Mutating a nanobody against a DUF3237 protein

The target is a DUF3237 domain-containing protein from Actinomycetota.

Target sequence: MPTLTSLCTIVVTLDFTPIGKVGTGLRIDVPFSGVATSSHWDGERPVEGVDYVTIDGNGIQQLDIRGRIGTGKEVVSYRAVGRGNEAGPMELLVFETANEELAHLNSTIAVAVGSVDGNQLTLDVSAVER

Starting nanobody: QVQLVESGGGLVQAGGSLRLSCAASGSIDKFYEMGWYRQAPGKQRELVAAIRFNGRTKYGDFVKGRFTISRGNAKNTVYLQMNSLSVEDTAVYYCAADRFPYFPSDPDYWGQGTQVTVSS

Predicted structure:
Amino acid sequence: MPTLTSLCTIVVTLDFTPIGKVGTGLRIDVPFSGVATSSHWDGERPVEGVDYVTIDGNGIQQLDIRGRIGTGKEVVSYRAVGRGNEAGPMELLVFETANEELAHLNSTIAVAVGSVDGNQLTLDVSAVER
Amino acid sequence: QVQLVESGGGLVQAGGSLRLSCAASGSIDKFYEMGWYRQAPGKQRELVAAIRFNGRTKYGDFVKGRFTISRGNAKNTVYLQMNSLSVEDTAVYYCAADRFPYFPSDPDYWGQGTQVTVSS
């Protein structure tokens, strides 16, 4: 059984930009911005990105995320896919960074469970470990 | 900015019919759900009917098959066909819309309301 080890907590504000009904469903772009905290760095690091959401014909939210944590030499890019429902989003994440101290993220797969309160999303992100 | 404007209200005899219209200042394809709520004096606002972007509908229990919600050809209009009206249906009817994609909640946008009065 794989184990989960806490990686970071992401707290972001969501902004909704409706695209409309298209062939795949109801498309919505959700820009977000906020901060991430972790035992892997001091303090808060900025987070920015967009969730390219499709709500499919059954009402399931299909999540497709591109984001960044940190800036400059410390920047980490991530991609996520996920599913959302009334309880909040769940995501799979992979990362890319040129930062040597965070290079282990380049081979890390993570999962996240989130909760939404108003326009604020809190994600608890955990690395999957053998 | 989304504006919702209701029309079609008025005075009608019991047993009669009315068709309410709600025009949105944008395409209704951008909303997760649009619908109708009503509020009679001294009562809480209650769901009458709603239609989701995928065409699924729901109705308040008091409707009992008498009302039908639908979308118009213009894609920015939602209709409520109300048949077999009774005095108990007298209320202000509000159009409402919700854009929230992650968590179902109360509607984000509300119209000004249109009065429906059913006389015996």
């Amino acid at each position: 059984m794989p184990t989960l080890t806490s990686l970071c907590t992401i707290v972001v504000t969501l902004d909704f930009t409706p695209i409309g009904k298209v062939g795949t469903g109801l498309r919505i772009d959700v820009p977000f911005s906020g901060v991430a905290t972790s035992s892997h760095w001091d303090g808060e690091r900025p987070v920015e990105g967009v969730d390219y959401v499709t709500i499919d014909g059954n009402g399931i939210q299909q999540l497709d995320i591109r984001g960044r944590i940190g800036t400059g030499k410390e920047v980490v890019s991530y991609r996520a896919v996920g599913r959302g429902n009334e309880a909040g989003p769940m995501e799979l994440l992979v990362f890319e960074t040129a930062n040597e101290e965070l290079a282990h993220l380049n081979s890390t797969i993570a999962v996240a469970v989130g909760s939404v309160d108003g326009n604020q999303l809190t994600l608890d992100v955990s690395a999957v470990e053998r | 900015q989304v504006q919702l404007v209701e029309s079609g209200g008025g005075l009608v005899q019991a047993g009669g019919s009315l068709r309410l219209s709600c025009a949105a200042s944008g395409s209704i394809d951008k909303f997760y759900e649009m619908g109708w709520y009503r509020q009679a004096p001294g009562k809480q606002r209650e769901l009458v009917a709603a239609i989701r972007f995928n065409g699924r509908t729901k109705y308040g229990d008091f409707v009992k098959g008498r009302f039908t919600i639908s979308r118009g050809n213009a894609k920015n209009t939602v209709y409520l066909q109300m048949n077999s009206l009774s005095v108990e249906d007298t209320a202000v009817y509000y159009c409402a819309a919700d854009r929230f994609p992650y968590f179902p909640s109360d509607p984000d946008y509300w119209g000004q309301g249109t009065q429906v009065t059913v006389s015996s």

Nothing here was measured in a lab: the structures and the effects on binding are all computational predictions.

The first mutant is R99->M in the binder's CDR3 loop (numbering is sequential along each chain). The predicted binding verdict: steady. Neither version can be placed on the target with confidence, so there are no contacts to interpret. The starting design remains the incumbent, the best so far.

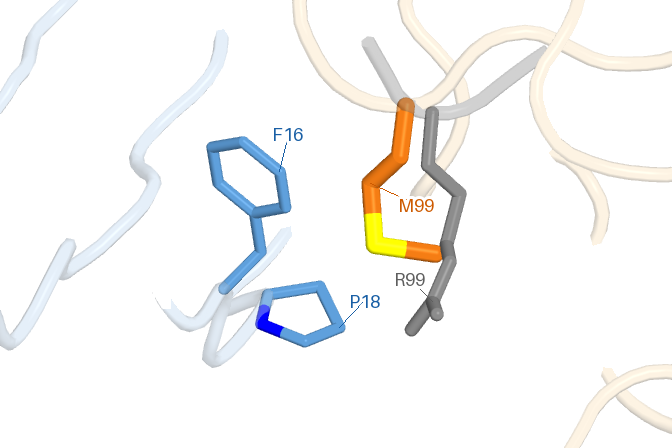
R99->M with target F16 and P18, showing the old side chain in gray, the new one in orange and target residues in blue. Dashes in these pictures mark polar contacts in a single prediction; the text follows the consensus of the predictions, so the two can differ.

Here's my read on F53->H in CDR2 together with R99->I: probably a loss in predicted affinity. The binding arrangement is still uncertain, so contacts cannot explain the drop.

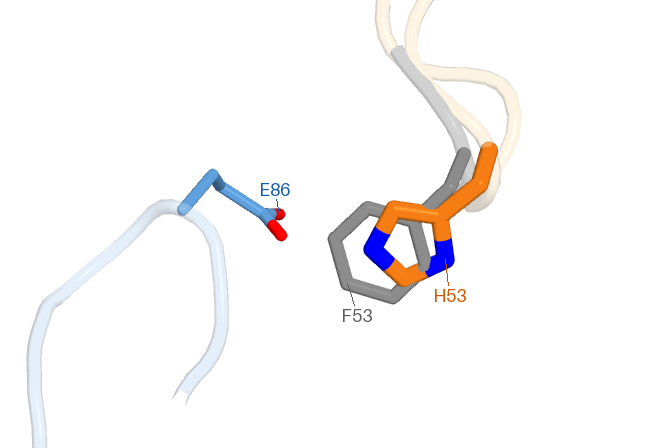
F53->H with target E86, the old binder laid onto the new pose.

For F53->L with Y102->D in CDR3, the computed change in binding is a decrease. Two aromatic rings go and a negative charge arrives, but without a reliable structure we can't say which matters.

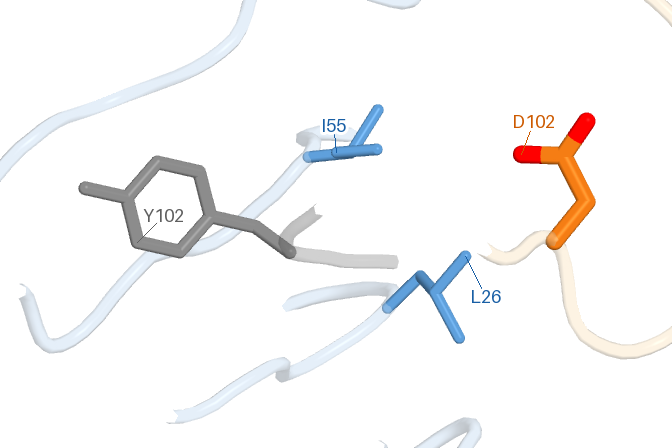
Y102->D with target L26 and I55, the old binder laid onto the new pose.

The verdict on R99->L alone: predicted binding is greatly improved, and this mutant becomes the incumbent. The nanobody now has a well-defined position, with L99 resting against target P18. A nonpolar side chain plausibly suits that proline ring better than charged arginine does. Methionine didn't help, though, and neither did isoleucine alongside F53->H, so leucine's shape seems to count too.

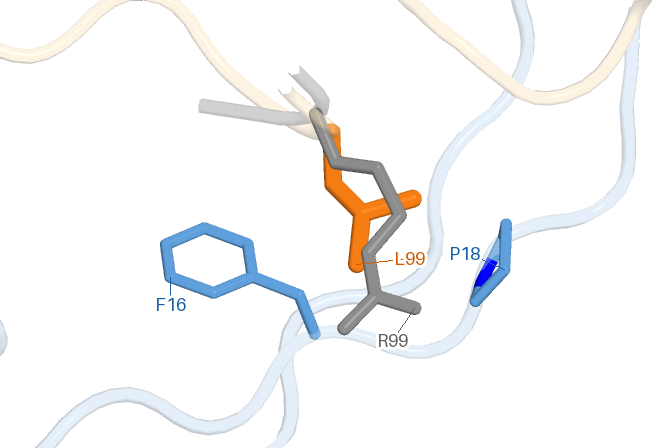
R99->L with target F16 and P18.

My read on F53->E plus R56->N, both in CDR2, is a probable large loss in modelled affinity. In the incumbent, F53 lies against target G25, L26 and I55, and its backbone hydrogen-bonds to target K21. Binder R56 only grazes target N58. The mutant no longer settles into a clear position. A carboxylate on a greasy patch is the likelier culprit, although the two mutations aren't tested separately.

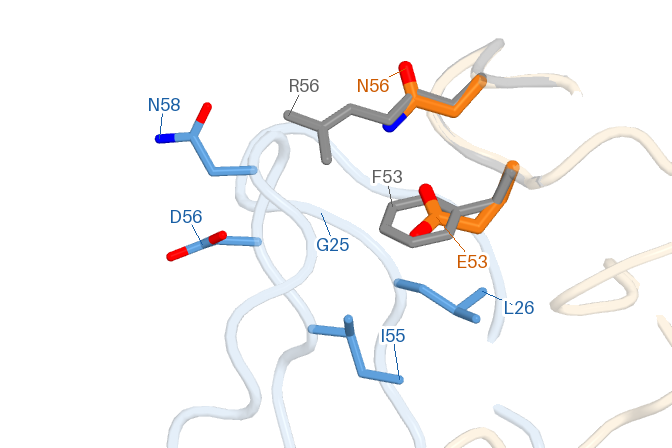
F53->E and R56->N with target G25, L26, I55, D56 and N58, the mutant laid onto the earlier design's pose.

With N54->M in CDR2 and P101->Y in CDR3, the expected change in binding is a large decrease. Binder N54 had a hydrogen bond to the backbone of target G57, and binder P101 sat against target I55; now the whole placement is in doubt. Methionine is poorly suited to that bond, while tyrosine adds bulk and removes proline's restraint on the loop. Either could be responsible.

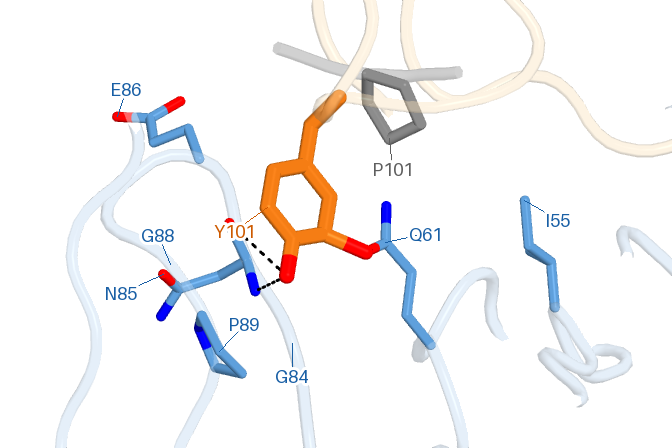
P101->Y with nearby target residues, including I55, Q61 and E86.

The predicted verdict for the CDR3 pair F100->L and F103->N: binding is much worse. The incumbent's F100 nestles among target F16, I28, V53 and Q61, a mostly hydrophobic cluster, while its F103 leans on target E86. The mutant yields no trustworthy complex. Leucine may be too small to fill the cluster, though the asparagine could contribute.

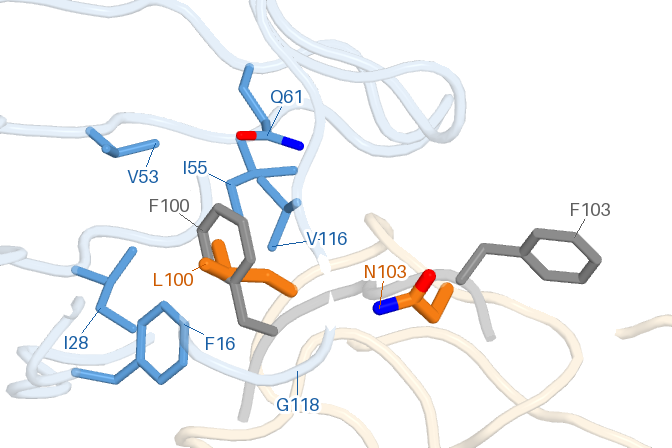
F100->L and F103->N with target residues including F16, I28, V53 and Q61.

I read K30->L in CDR1, combined with F103->P, as a probable gain in predicted affinity, and both mutations are carried forward. Their partners stay the same: binder position 30 meets target P18, and binder position 103 meets target E86. Leucine may be a better neighbor for the target's proline, and the new proline may steady CDR3, but the contacts don't settle it.

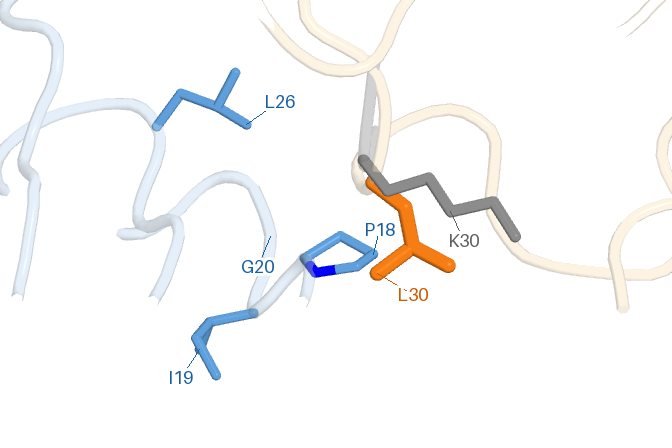
K30->L with target P18, I19, G20 and L26.

For Y32->G in CDR1 with Y102->F, computed binding shows a steep decrease. Binder Y32 had covered target L26 and I55, and binder Y102 had touched target L14, F16 and V116. Afterward, the nanobody can't be reliably positioned. Glycine removes a whole ring and loosens the backbone, whereas phenylalanine removes only a hydroxyl. I suspect the glycine more, but can't clear the other change.

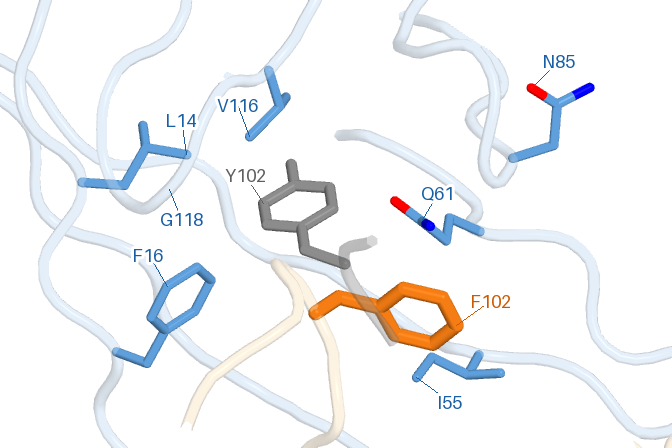
Y102->F with target residues including L14, F16, Q61 and V116.

The verdict on F100->V by itself: predicted binding worsens. The phenylalanine reaches target F16, I28, V53, I55 and Q61, but valine keeps only F16. Binder Y102 also loses touch with target L14. Here the loss belongs to a single mutation, and like the earlier mutant containing leucine at this position, it suggests that the cluster needs a large ring to span it.

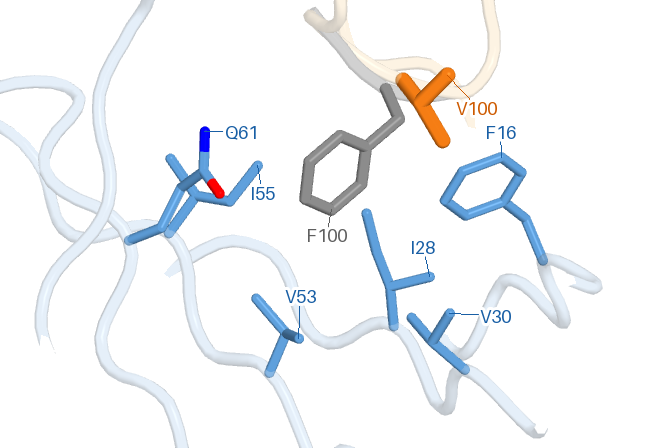
F100->V with target F16, I28, V30, V53, I55 and Q61.

Here's my read on D98->S and S105->R in CDR3: probably a gain in computed affinity, which makes this the incumbent. Binder position 98 has no consistent target contact before or after. S105 had none either, but the longer arginine reaches target F16, and arginine often sits well against aromatic rings. Elsewhere, binder R52 gains a salt bridge to target E86. Both mutations make the binder more positive, and neither can take sole credit.

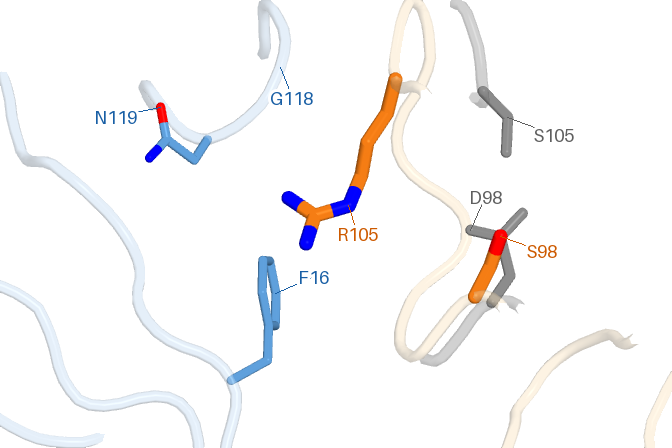
S105->R and D98->S with target F16, G118 and N119.

The predicted change in binding for Y32->W with N54->Y is a decrease. Tryptophan retains target L26 and I55 and adds G59. Tyrosine lies against target D56 and G57 but gives up asparagine's hydrogen bond to the G57 backbone. Binder F53 and Y102 also trade their hydrogen bonds, to target K21 and Q61 respectively, for simple contact. The bigger rings may nudge the loops out of alignment, costing more than the added packing repays.

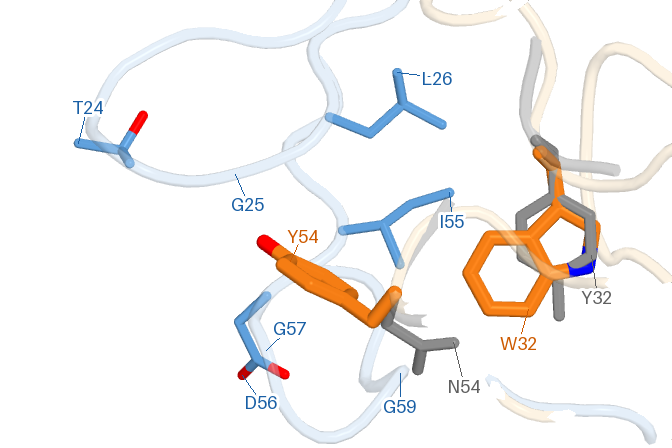
N54->Y and Y32->W with target residues including L26, I55, D56, G57 and G59.

The modelled binding verdict for D29->Q in CDR1 with F53->H: worsened. Binder D29 had lain against target K21 and shared a backbone-to-backbone hydrogen bond with it. Glutamine instead touches target G20 and bonds to the K21 backbone through its side chain. Histidine keeps target L26 and bonds to the backbone of target D56, but the G25 and I55 contacts and the bond to K21 are gone. Binder L30 also slides from target P18 to K21 and L26. The new polar bonds apparently don't make up for the disturbed fit.

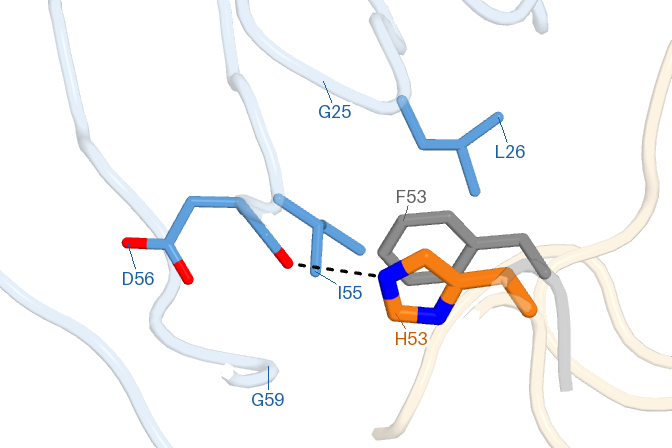
F53->H with target G25, L26, I55, D56 and G59.

My read on P103->L with P104->N in CDR3 is a probable gain in predicted affinity, and the pair joins the incumbent. Leucine keeps the contact with target E86, adds A87 and forms a backbone-to-backbone hydrogen bond with E86. Proline has no backbone NH and restricts the chain, so replacing it may be what permits the bond. Binder P104 had rested on target D117, whereas asparagine just brushes target G118.

The neighbors adjust as well. Binder R105 gains a hydrogen bond to target N119, and binder Y102 picks up target F16 and E86 while losing its bond to target Q61. The benefit may therefore be spread across the loop.

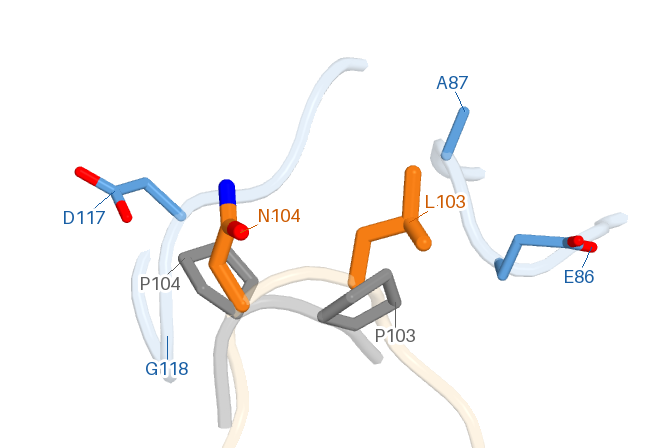
P103->L and P104->N with target E86, A87, D117 and G118.

For L30->M with L103->I, the expected change in binding is essentially none, so the incumbent stays. Methionine touches target I19 as well as P18. Isoleucine preserves the contact and backbone bond with target E86 but loses A87. The swaps could each be neutral, or their effects could cancel.

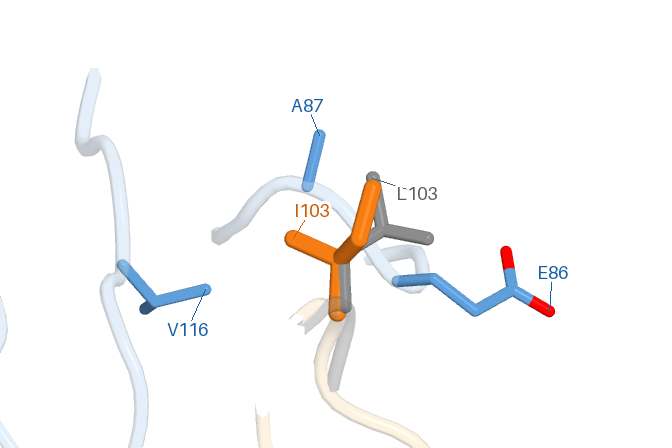
L103->I with target E86, A87 and V116.

The best design overall carries K30->L, D98->S, R99->L, F103->L (by way of proline), P104->N and S105->R. It is predicted to bind far better than the start, with a confidently modelled interface.

Final nanobody: QVQLVESGGGLVQAGGSLRLSCAASGSIDLFYEMGWYRQAPGKQRELVAAIRFNGRTKYGDFVKGRFTISRGNAKNTVYLQMNSLSVEDTAVYYCAASLFPYLNRDPDYWGQGTQVTVSS

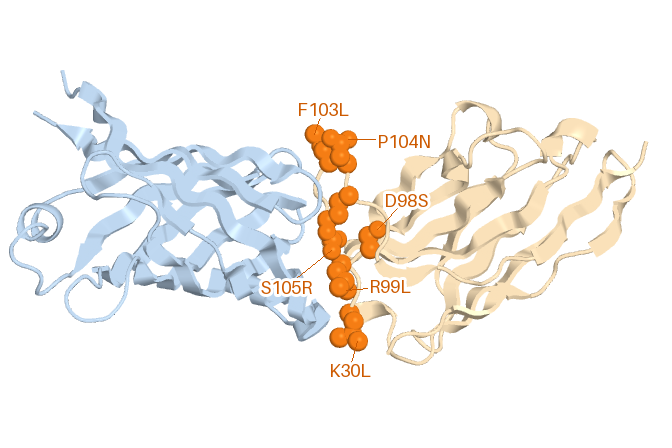
The whole final complex, with the target in pale blue, the binder in pale orange and the side chains that differ from the start as orange spheres.

So what does this target want? The predictions favor a hydrophobic CDR3 laid across its strands. Binder L99 meets target F16 and P18, and leucine is the only replacement tried there that helps. Binder F100 supplies a large ring for target F16, I28, V53, I55 and Q61. Beside it, P101 covers target I55, and aromatic Y102 reaches target L14, F16, E86 and V116. From the other loops, the rings of Y32 and F53 share target L26 and I55, while leucine or methionine at binder position 30 suits target P18.

Around that core, the favored design makes hydrogen bonds, mostly involving backbone: binder D29 and F53 to target K21, binder N54 to target G57, and binder position 103, as leucine or isoleucine, to target E86. A long arginine at binder position 105 reaches target F16 and bonds to target N119.

The predictions argue most directly against shrinking binder F100. With less certainty, since these changes came in pairs, they also discourage a charged or polar residue at binder position 53, glycine or tryptophan at 32, tyrosine at 101, and bulky replacements that sacrifice the hydrogen bond of N54.